User: How can a binder grip a site that mixes oily and aromatic side chains with charged ones? My target is an effector-binding transcription activator from Bacillota, possibly just one domain of it, and my binder is a nanobody.

Target: MLQEGAGIKRMPVLTVAYLNRKGPLDGLPAACRELYAWVKSRGYQVAGPPIGVYHSNPLDVPPQELLWEAQLPLKPGTPLSEPLNDGPGVKKVPAREVAYTFNRGAFTTVGAVMRALFAWIFANGYRLAGPAEEVYLNDLESTPIAEMETEVRFPIEKRVPRRS

Starting nanobody: QVQLVETGGGLVQAGGSLRLSCAASGSIPNIYLAGWFRQAPGKEREFVATIRLFNGSPYYADSVKGRFTISRDNGKNMVYLQMHSLKPEDTAIYYCAASWNAYREIPEKYAYWGQGTQVTVSS

Backbone model:
């Protein structure tokens, strides 16, 4: 049940600093801290809130096997780069439609929100076009997880009409 | 990049009304809050009002509660500040501001700023 309802919006092309990680989601604040420090050391400019991208569904995979990505939006035109070892890189995320909602809470509550948003997406004639994203609207280091304000979103596309 | 342009400032007598508008353009989909701050000469920039763009929930500084109303029109990418019962103490440059985060009253947490519009309330 989506307490605040849901919407659809078009996201522009983003340039992001990013880190891929495997393991429990309680590592995500440390990954974001690493991204902020790396971005600062390179003289890049942050242009949006940190994002957790869930490449594995936390409801389907044990915590040690979760694949996820921390992202930090950057000023457009920031030079792209491949990661060195397991360190950060910079990439573009293509423009896309997303279905989105807002939530109070993060990490452990995201699975229920993802399930509810998926049901809304399907009911509205769409299908998923990529992994779930959780956008952290308060400081990850100083905000209790239960009080975190977050956006939860999925990339989407219209379902192919059935032939009758 | 988000660009913000304010309009609607001017001179008004005490007890009068003004409506400020803020037009937004650029990469708006990441914006969570939009609102207004003001700065009088010799004073620090102070919070006036902010609104959650998703659902229109407003939040006001105590000094303007009951006199000012913030609203938005997401279809037009507009945020409005309707000001009633204006006092000489409301004289300031009013700035539209927008944020991707949930910190409502802290100007340093707002990433995007307009250039400001002057409001002068004569006694």
């Amino acid at each position: 049940m989506l307490q605040e309802g849901a919407g659809i919006k078009r996201m522009p092309v983003l340039t992001v600093a990013y880190l891929n990680r495997k393991g429990p989601l309680d590592g995500l604040p440390a990954a974001c801290r690493e991204l902020y420090a790396w971005v600062k050391s390179r003289g890049y400019q942050v242009a949006g809130p940190p994002i957790g991208v869930y490449h594995s569904n936390p409801l389907d995979v044990p915590p040690q096997e979760l694949l996820w990505e921390a992202q930090l939006p950057l000023k457009p035109g920031t030079p792209l780069s491949e990661p060195l070892n397991d360190g950060p890189g910079v990439k573009k995320v293509p423009a896309r439609e997303v279905a989105y909602t807002f939530n109070r809470g993060a990490f452990t509550t995201v699975g229920a929100v993802m399930r509810a948003l998926f049901a809304w997406i399907f009911a509205n004639g769409y299908r998923l076009a990529g992994p779930a994203e959780e956008v952290y609207l308060n400081d990850l280091e100083s905000t209790p997880i239960a009080e975190m304000e977050t956006e939860v979103r999925f990339p989407i596309e219209k379902r192919v009409p059935r032939r009758s | 990049q988000v660009q913000l342009v304010e309009t609607g400032g001017g001179l008004v007598q005490a007890g009068g009304s003004l409506r400020l508008s803020c037009a937004a353009s650029g990469s708006i989909p990441n914006i969570y809050l939009a609102g207004w701050f003001r700065q009088a000469p010799g004073k620090e920039r102070e919070f006036v009002a902010t609104i959650r763009l998703f659902n229109g929930s407003p939040y006001y500084a105590d000094s303007v509660k009951g006199r000012f109303t913030i609203s938005r029109d997401n279809g037009k990418n507009m945020v409005y500040l309707q000001m009633h019962s204006l006092k000489p103490e409301d004289t300031a440059i009013y700035y539209c501001a927008a944020s991707w985060n949930a910190y409502r009253e802290i100007p340093e947490k707002y990433a995007y700023w307009g250039q400001g519009t002057q409001v002068t309330v004569s006694s």

Expert: It has to cover the nonpolar patches while giving nearby charges a partner or access to water. Here the binder's Phe54 and Trp100 provide much of the packing, while its Arg52 and Arg104 pair with target Glu4 and Glu149. Numbering runs sequentially along each chain, not by an antibody scheme. All structures and binding effects here are computed predictions rather than measurements. Each step is compared with the baseline, the best design so far.

User: Is this a worse binder after Y103K than the baseline is?

Expert: Yes, it is predicted to bind far worse. Binder Tyr103, in CDR3, rests against target Asn138 and hydrogen-bonds to the backbone of Asp139. The lysine variant has no reliable pose, perhaps because a flexible chain cannot replace the ring and its hydroxyl.

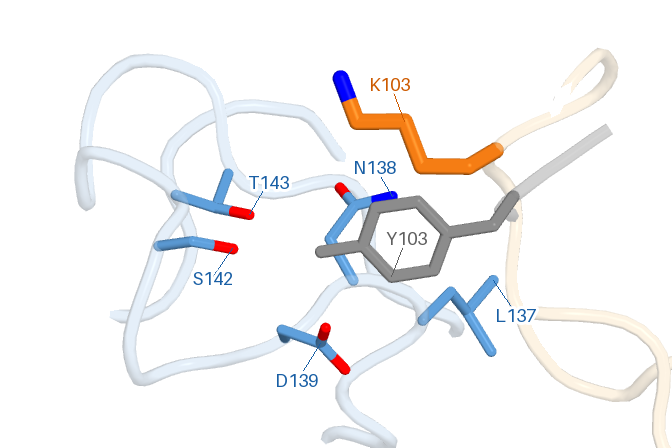
Y103K near target Asn138 and Asp139, with the old side chain gray, the new one orange and target residues blue. Dashes in these pictures mark polar contacts in a single prediction; the text follows the consensus of the predictions, so the two can differ.

User: Does R52L reduce binding to the target?

Expert: Yes, it sharply reduces predicted binding. Binder Arg52, in CDR2, forms a salt bridge with target Glu4. Leucine has no charge to offer that carboxylate, which may be why the variant cannot be placed with confidence.

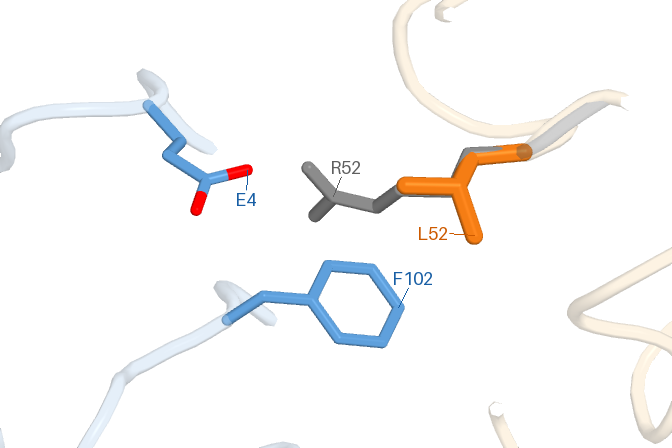
R52L laid onto the earlier design's pose, beside target Glu4 and Phe102.

User: Is the R52N variant predicted to bind more strongly?

Expert: No, it appears to bind far more weakly, and its placement is uncertain. Asparagine is polar but short and neutral, suggesting that polarity alone cannot replace the bridge to target Glu4.

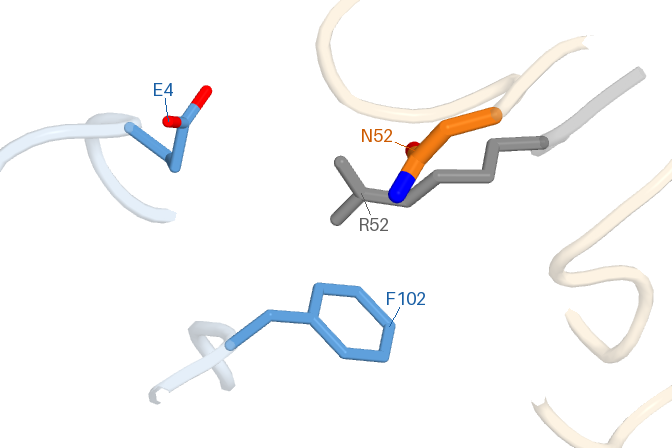
R52N beside target Glu4 and Phe102.

User: Is the P29R variant going to bind worse?

Expert: Yes, worse, by prediction. Binder Pro29, in CDR1, makes a backbone hydrogen bond to target Lys9 and lies against Pro12. No dependable arrangement emerges with arginine, whose positive charge may be unwelcome near target Lys9 and Arg10.

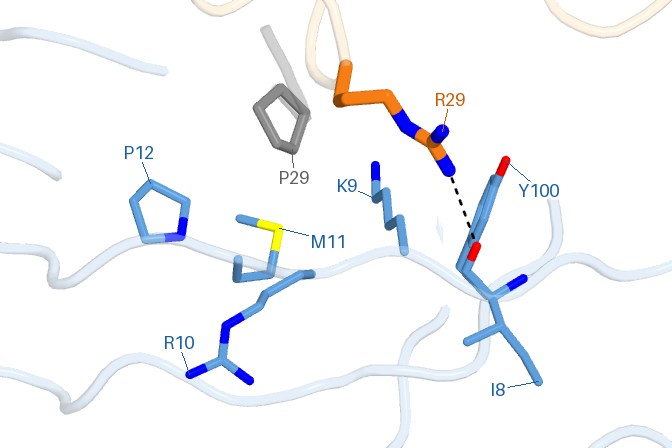
P29R near target Lys9, Arg10, Met11 and Pro12.

User: Would F54L be expected to raise or lower binding?

Expert: Lower it, most likely by a lot. Binder Phe54, in CDR2, contacts target Glu4, Ala6, Tyr100 and Phe102. Leucine stays hydrophobic but yields no trustworthy pose, so this patch may need a broad aromatic face.

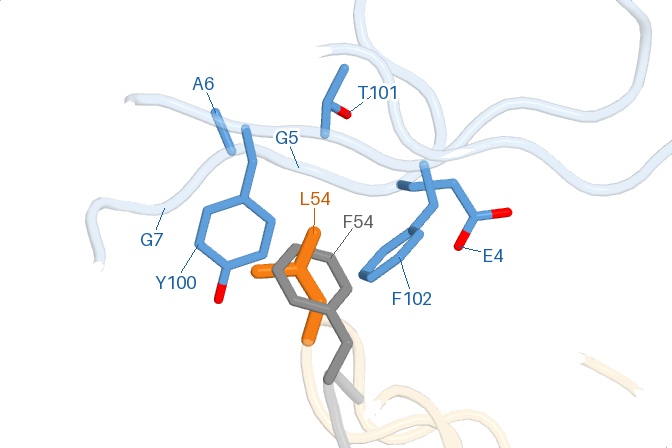
F54L near target Glu4, Ala6, Tyr100 and Phe102.

User: Is the binder worse after R52H?

Expert: Yes, it is predicted to bind worse, though the drop is smaller than with leucine or asparagine. Its position on the target is unresolved. Histidine, shorter than arginine and mostly neutral, is probably a poor partner for target Glu4.

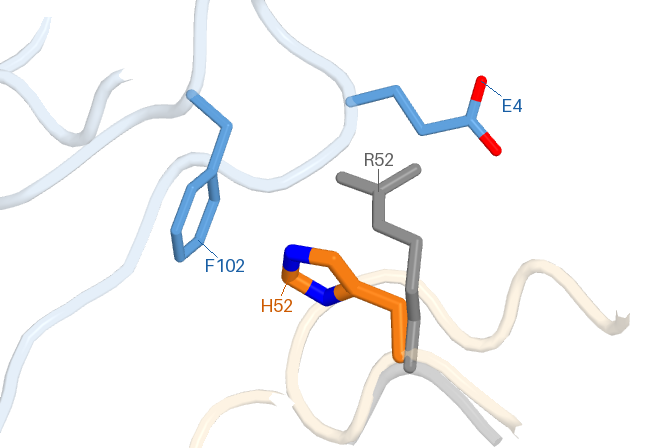
R52H beside target Glu4 and Phe102.

User: Does N101T reduce binding?

Expert: No, it increases predicted binding, and this variant becomes the baseline. Binder residue 101, in CDR3, only grazes target Leu137 before and after. Elsewhere, binder Trp100 gains packing with target Val46, and binder Lys109 gains a salt bridge to target Asp139. Threonine's branched side chain may help by shaping the loop.

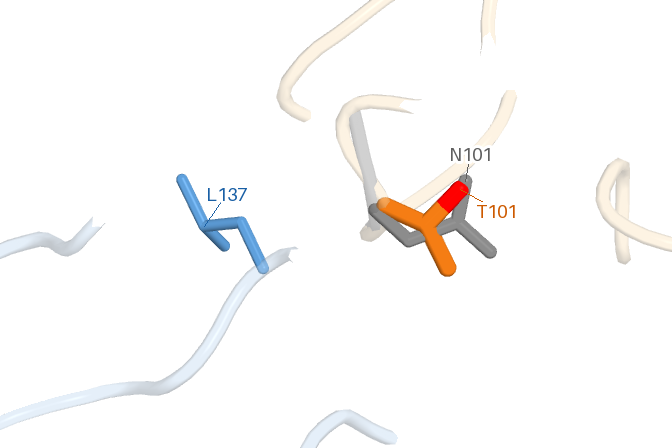
N101T beside target Leu137.

User: Is the F54T variant predicted to bind more strongly?

Expert: No, it appears to bind more weakly. In this baseline, binder Phe54 touches target Glu4, Tyr100 and Phe102, whereas threonine reaches only Phe102. A new contact between binder Asn30 and target Pro49 apparently does not compensate.

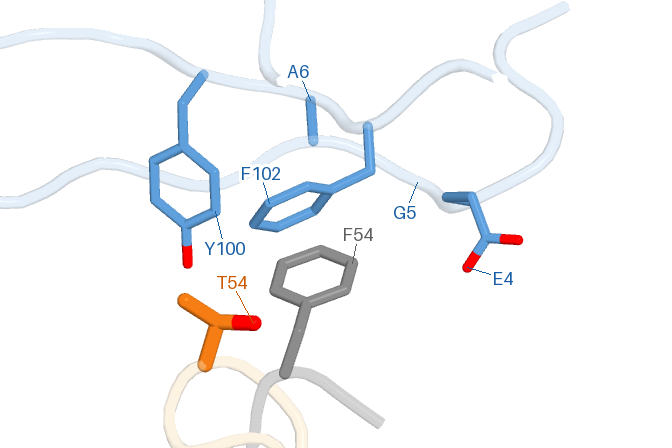
F54T near target Glu4, Tyr100 and Phe102.

User: Is the T101F variant going to bind worse?

Expert: Yes, far worse in the prediction. Binder Thr101 just brushes target Leu137, and phenylalanine leaves no convincing complex. A bulky ring may disturb the loop, so a light contact need not mean there is room to fill.

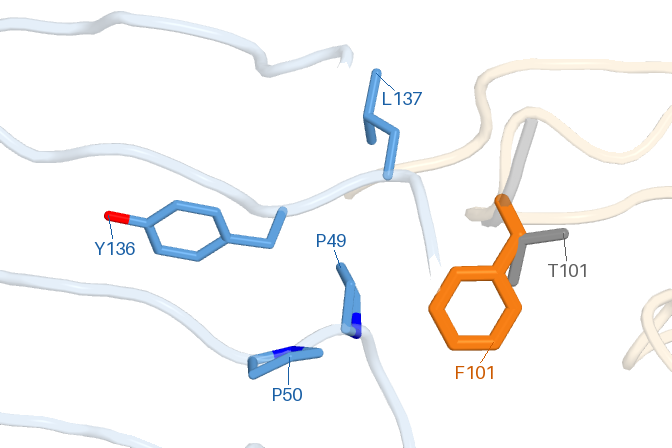
T101F near target Pro49, Pro50, Tyr136 and Leu137.

User: Relative to the baseline, would W100M be expected to raise or lower binding?

Expert: Raise it, most likely, so W100M joins N101T in the baseline. Binder Trp100, in CDR3, spans target Val46 through Pro49, while methionine contacts only Pro49. Binder Pro29 also loses its packing with target Pro12, and target Asp139 loses its packing with binder Tyr103 and its bridge to binder Lys109. These losses do not explain the improvement.

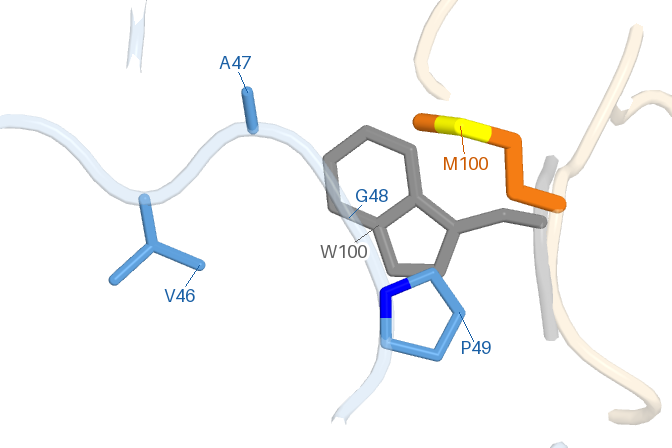
W100M beside target Val46, Ala47, Gly48 and Pro49.

User: Is this a worse binder after A102V?

Expert: Yes, it is predicted to bind far worse. Binder Ala102, in CDR3, shares a backbone-to-backbone hydrogen bond with target Leu137 and nestles against Leu137 and Glu149. Valine keeps these contacts, but its neighbours rearrange. Binder Tyr32 shifts its hydrogen bond from target Glu149 to Glu151, and binder Arg52 replaces Arg104 as the salt-bridge partner of target Glu149. The added bulk may crowd this spot.

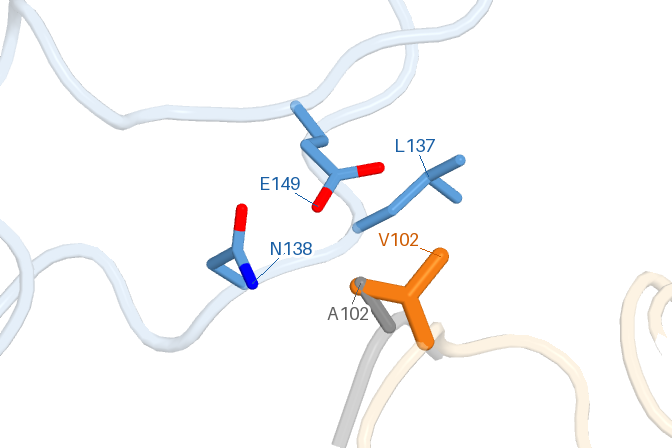
A102V near target Leu137, Asn138 and Glu149.

User: Does A102N reduce binding?

Expert: Yes, it reduces modelled binding. Asparagine keeps the contacts with target Leu137 and hydrogen-bonds to Glu149, which loses its links to binder Tyr32 and Arg104. Tyr32 turns to target Glu151, and binder Tyr103 gains packing with target Asp139. Size may again be the difficulty, softened by a polar group.

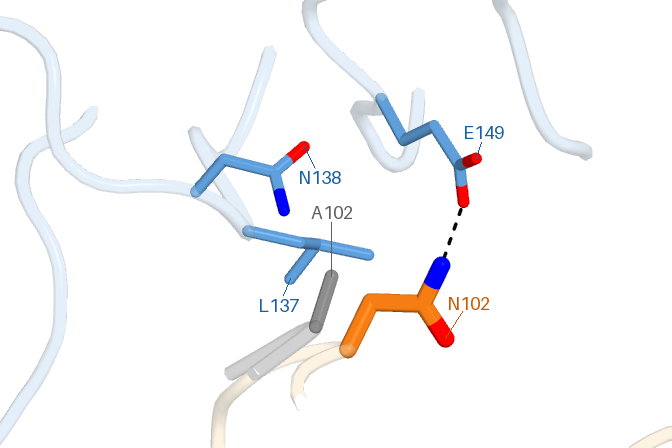
A102N near target Leu137, Asn138 and Glu149.

User: Is the N55L variant predicted to bind more strongly?

Expert: No, it appears to bind much more weakly, with no well-defined pose. Binder Asn55, in CDR2, makes only glancing contact with target Glu4, so the contacts leave this large drop unexplained.

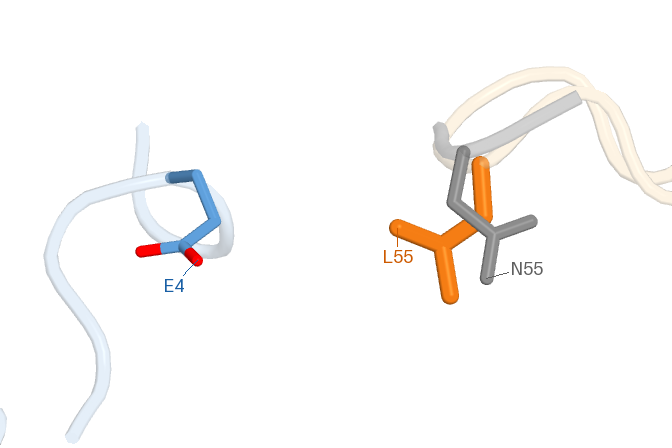
N55L beside target Glu4.

User: Is the Y103W variant going to bind worse?

Expert: Yes, worse, as modelled. Tryptophan lies against target Asn138 and Asp139 but lacks tyrosine's hydrogen bond to the Asp139 backbone. Together with Y103K, this suggests that the position benefits from a ring carrying a well-placed hydroxyl.

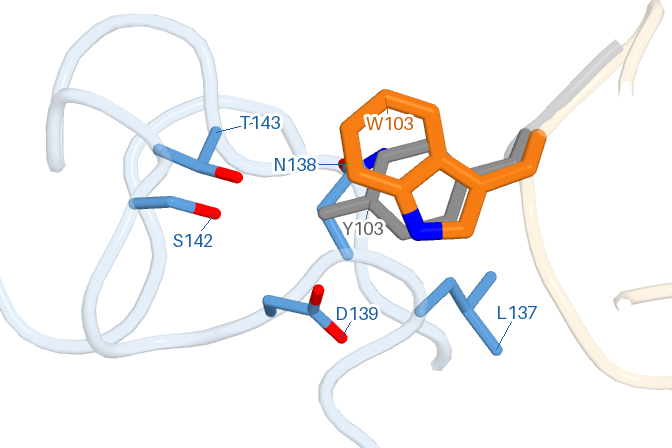
Y103W near target Asn138, Asp139 and Thr143.

User: Would A102S be expected to raise or lower binding?

Expert: Neither; predicted binding is about unchanged, and the baseline keeps alanine. Serine retains the contacts with target Leu137 and adds hydrogen bonds to that residue's backbone and to target Glu149. Binder Tyr32 and Arg104 lose their links to Glu149 here too, so those losses alone cannot explain the valine and asparagine results. Serine may be small enough to fit, with its new bonds offsetting the lost ones.

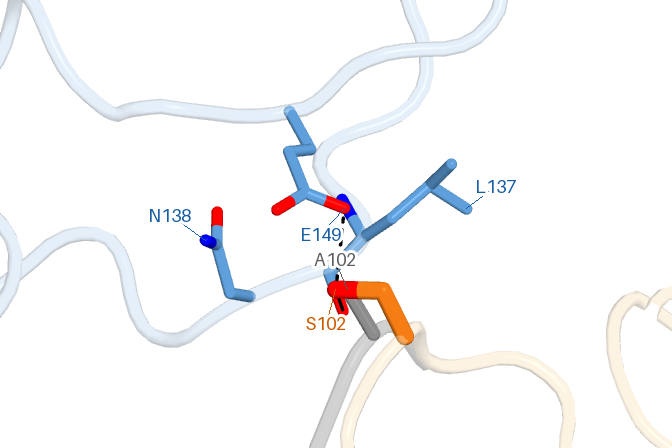
A102S near target Leu137, Asn138 and Glu149.

User: Does A102R reduce binding?

Expert: Yes, it greatly reduces predicted binding, and no credible pose remains. Arginine could in principle pair with target Glu149, but it is probably too large for the space alanine occupies against target Leu137.

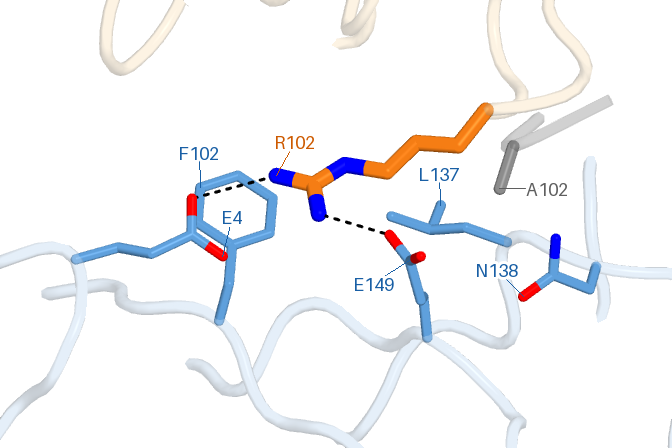
A102R near target Glu4, Phe102, Leu137 and Glu149.

User: Is the P29E variant predicted to bind more strongly?

Expert: Yes, it appears to bind more strongly, and the swap enters the baseline. Binder Glu29 keeps proline's backbone hydrogen bond to target Lys9 and adds packing against Met11 and Pro12. Negative charge may also suit this basic stretch, consistent with P29R, although no salt bridge appears.

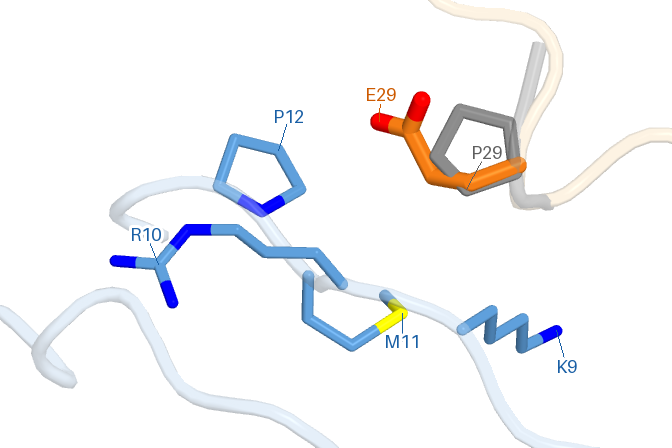
P29E near target Lys9, Arg10, Met11 and Pro12.

User: Is the F54V variant going to bind worse?

Expert: Yes, far worse, by prediction. Binder Phe54 now covers target Glu4, Gly5, Ala6, Tyr100 and Phe102. Valine retains only Phe102, and binder Glu29 loses contact with target Met11. Like leucine and threonine, valine seems unable to cover the patch as the ring does.

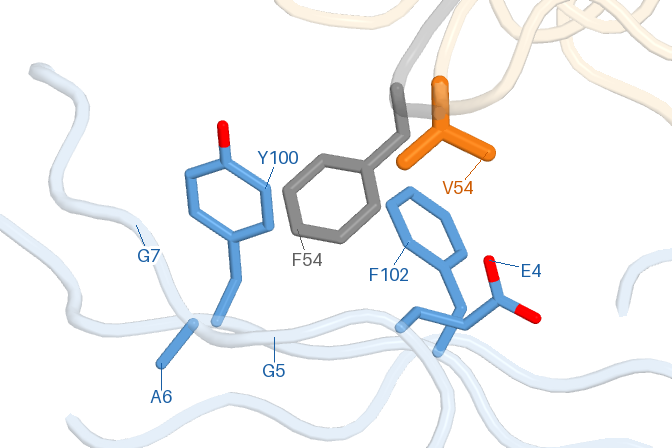
F54V near target Glu4, Gly5, Ala6, Tyr100 and Phe102.

User: Which design comes out best overall?

Expert: The P29E/W100M/N101T variant, which is predicted to bind far better than the start and has a confidently modelled interface.

Final nanobody: QVQLVETGGGLVQAGGSLRLSCAASGSIENIYLAGWFRQAPGKEREFVATIRLFNGSPYYADSVKGRFTISRDNGKNMVYLQMHSLKPEDTAIYYCAASMTAYREIPEKYAYWGQGTQVTVSS

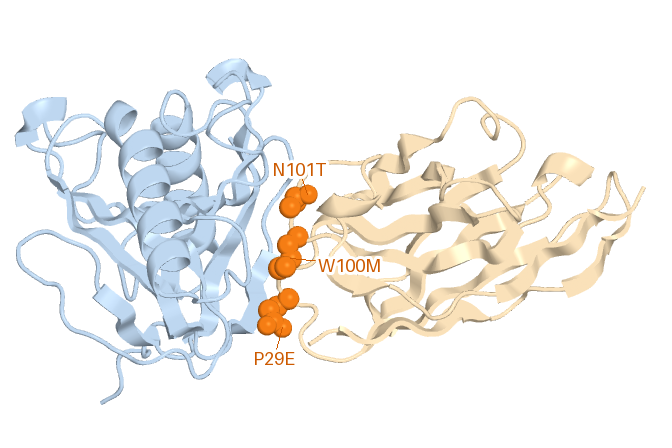
The final complex, with the target pale blue, the binder pale orange and the P29E/W100M/N101T side chains as orange spheres.

User: What does this target want from a binder?

Expert: In CDR2, the predictions favor a long, positive Arg52 for target Glu4 and an aromatic Phe54 against target Tyr100 and Phe102. In CDR1, they favor Glu29 along the target stretch from Lys9 to Pro12. Binder Asn30 hydrogen-bonds to target Arg153, and binder Tyr32 contacts target Phe102, Leu137 and Glu149, though no swap tests either position.

In CDR3, they favor a flexible Met100 against target Gly48 and Pro49, a compact Thr101, and alanine or serine at 102, where the backbone pairs with target Leu137. Binder Tyr103 supplies a ring for target Asn138 and hydrogen bonds to Asp139 and Thr143. Binder Arg104, also untested, bridges to target Glu149.

On the binder, the predictions argue against losing the charge at 52, the ring at 54 or the tyrosine at 103. They also disfavor arginine at 29, leucine at 55, phenylalanine at 101 and side chains larger than serine at 102.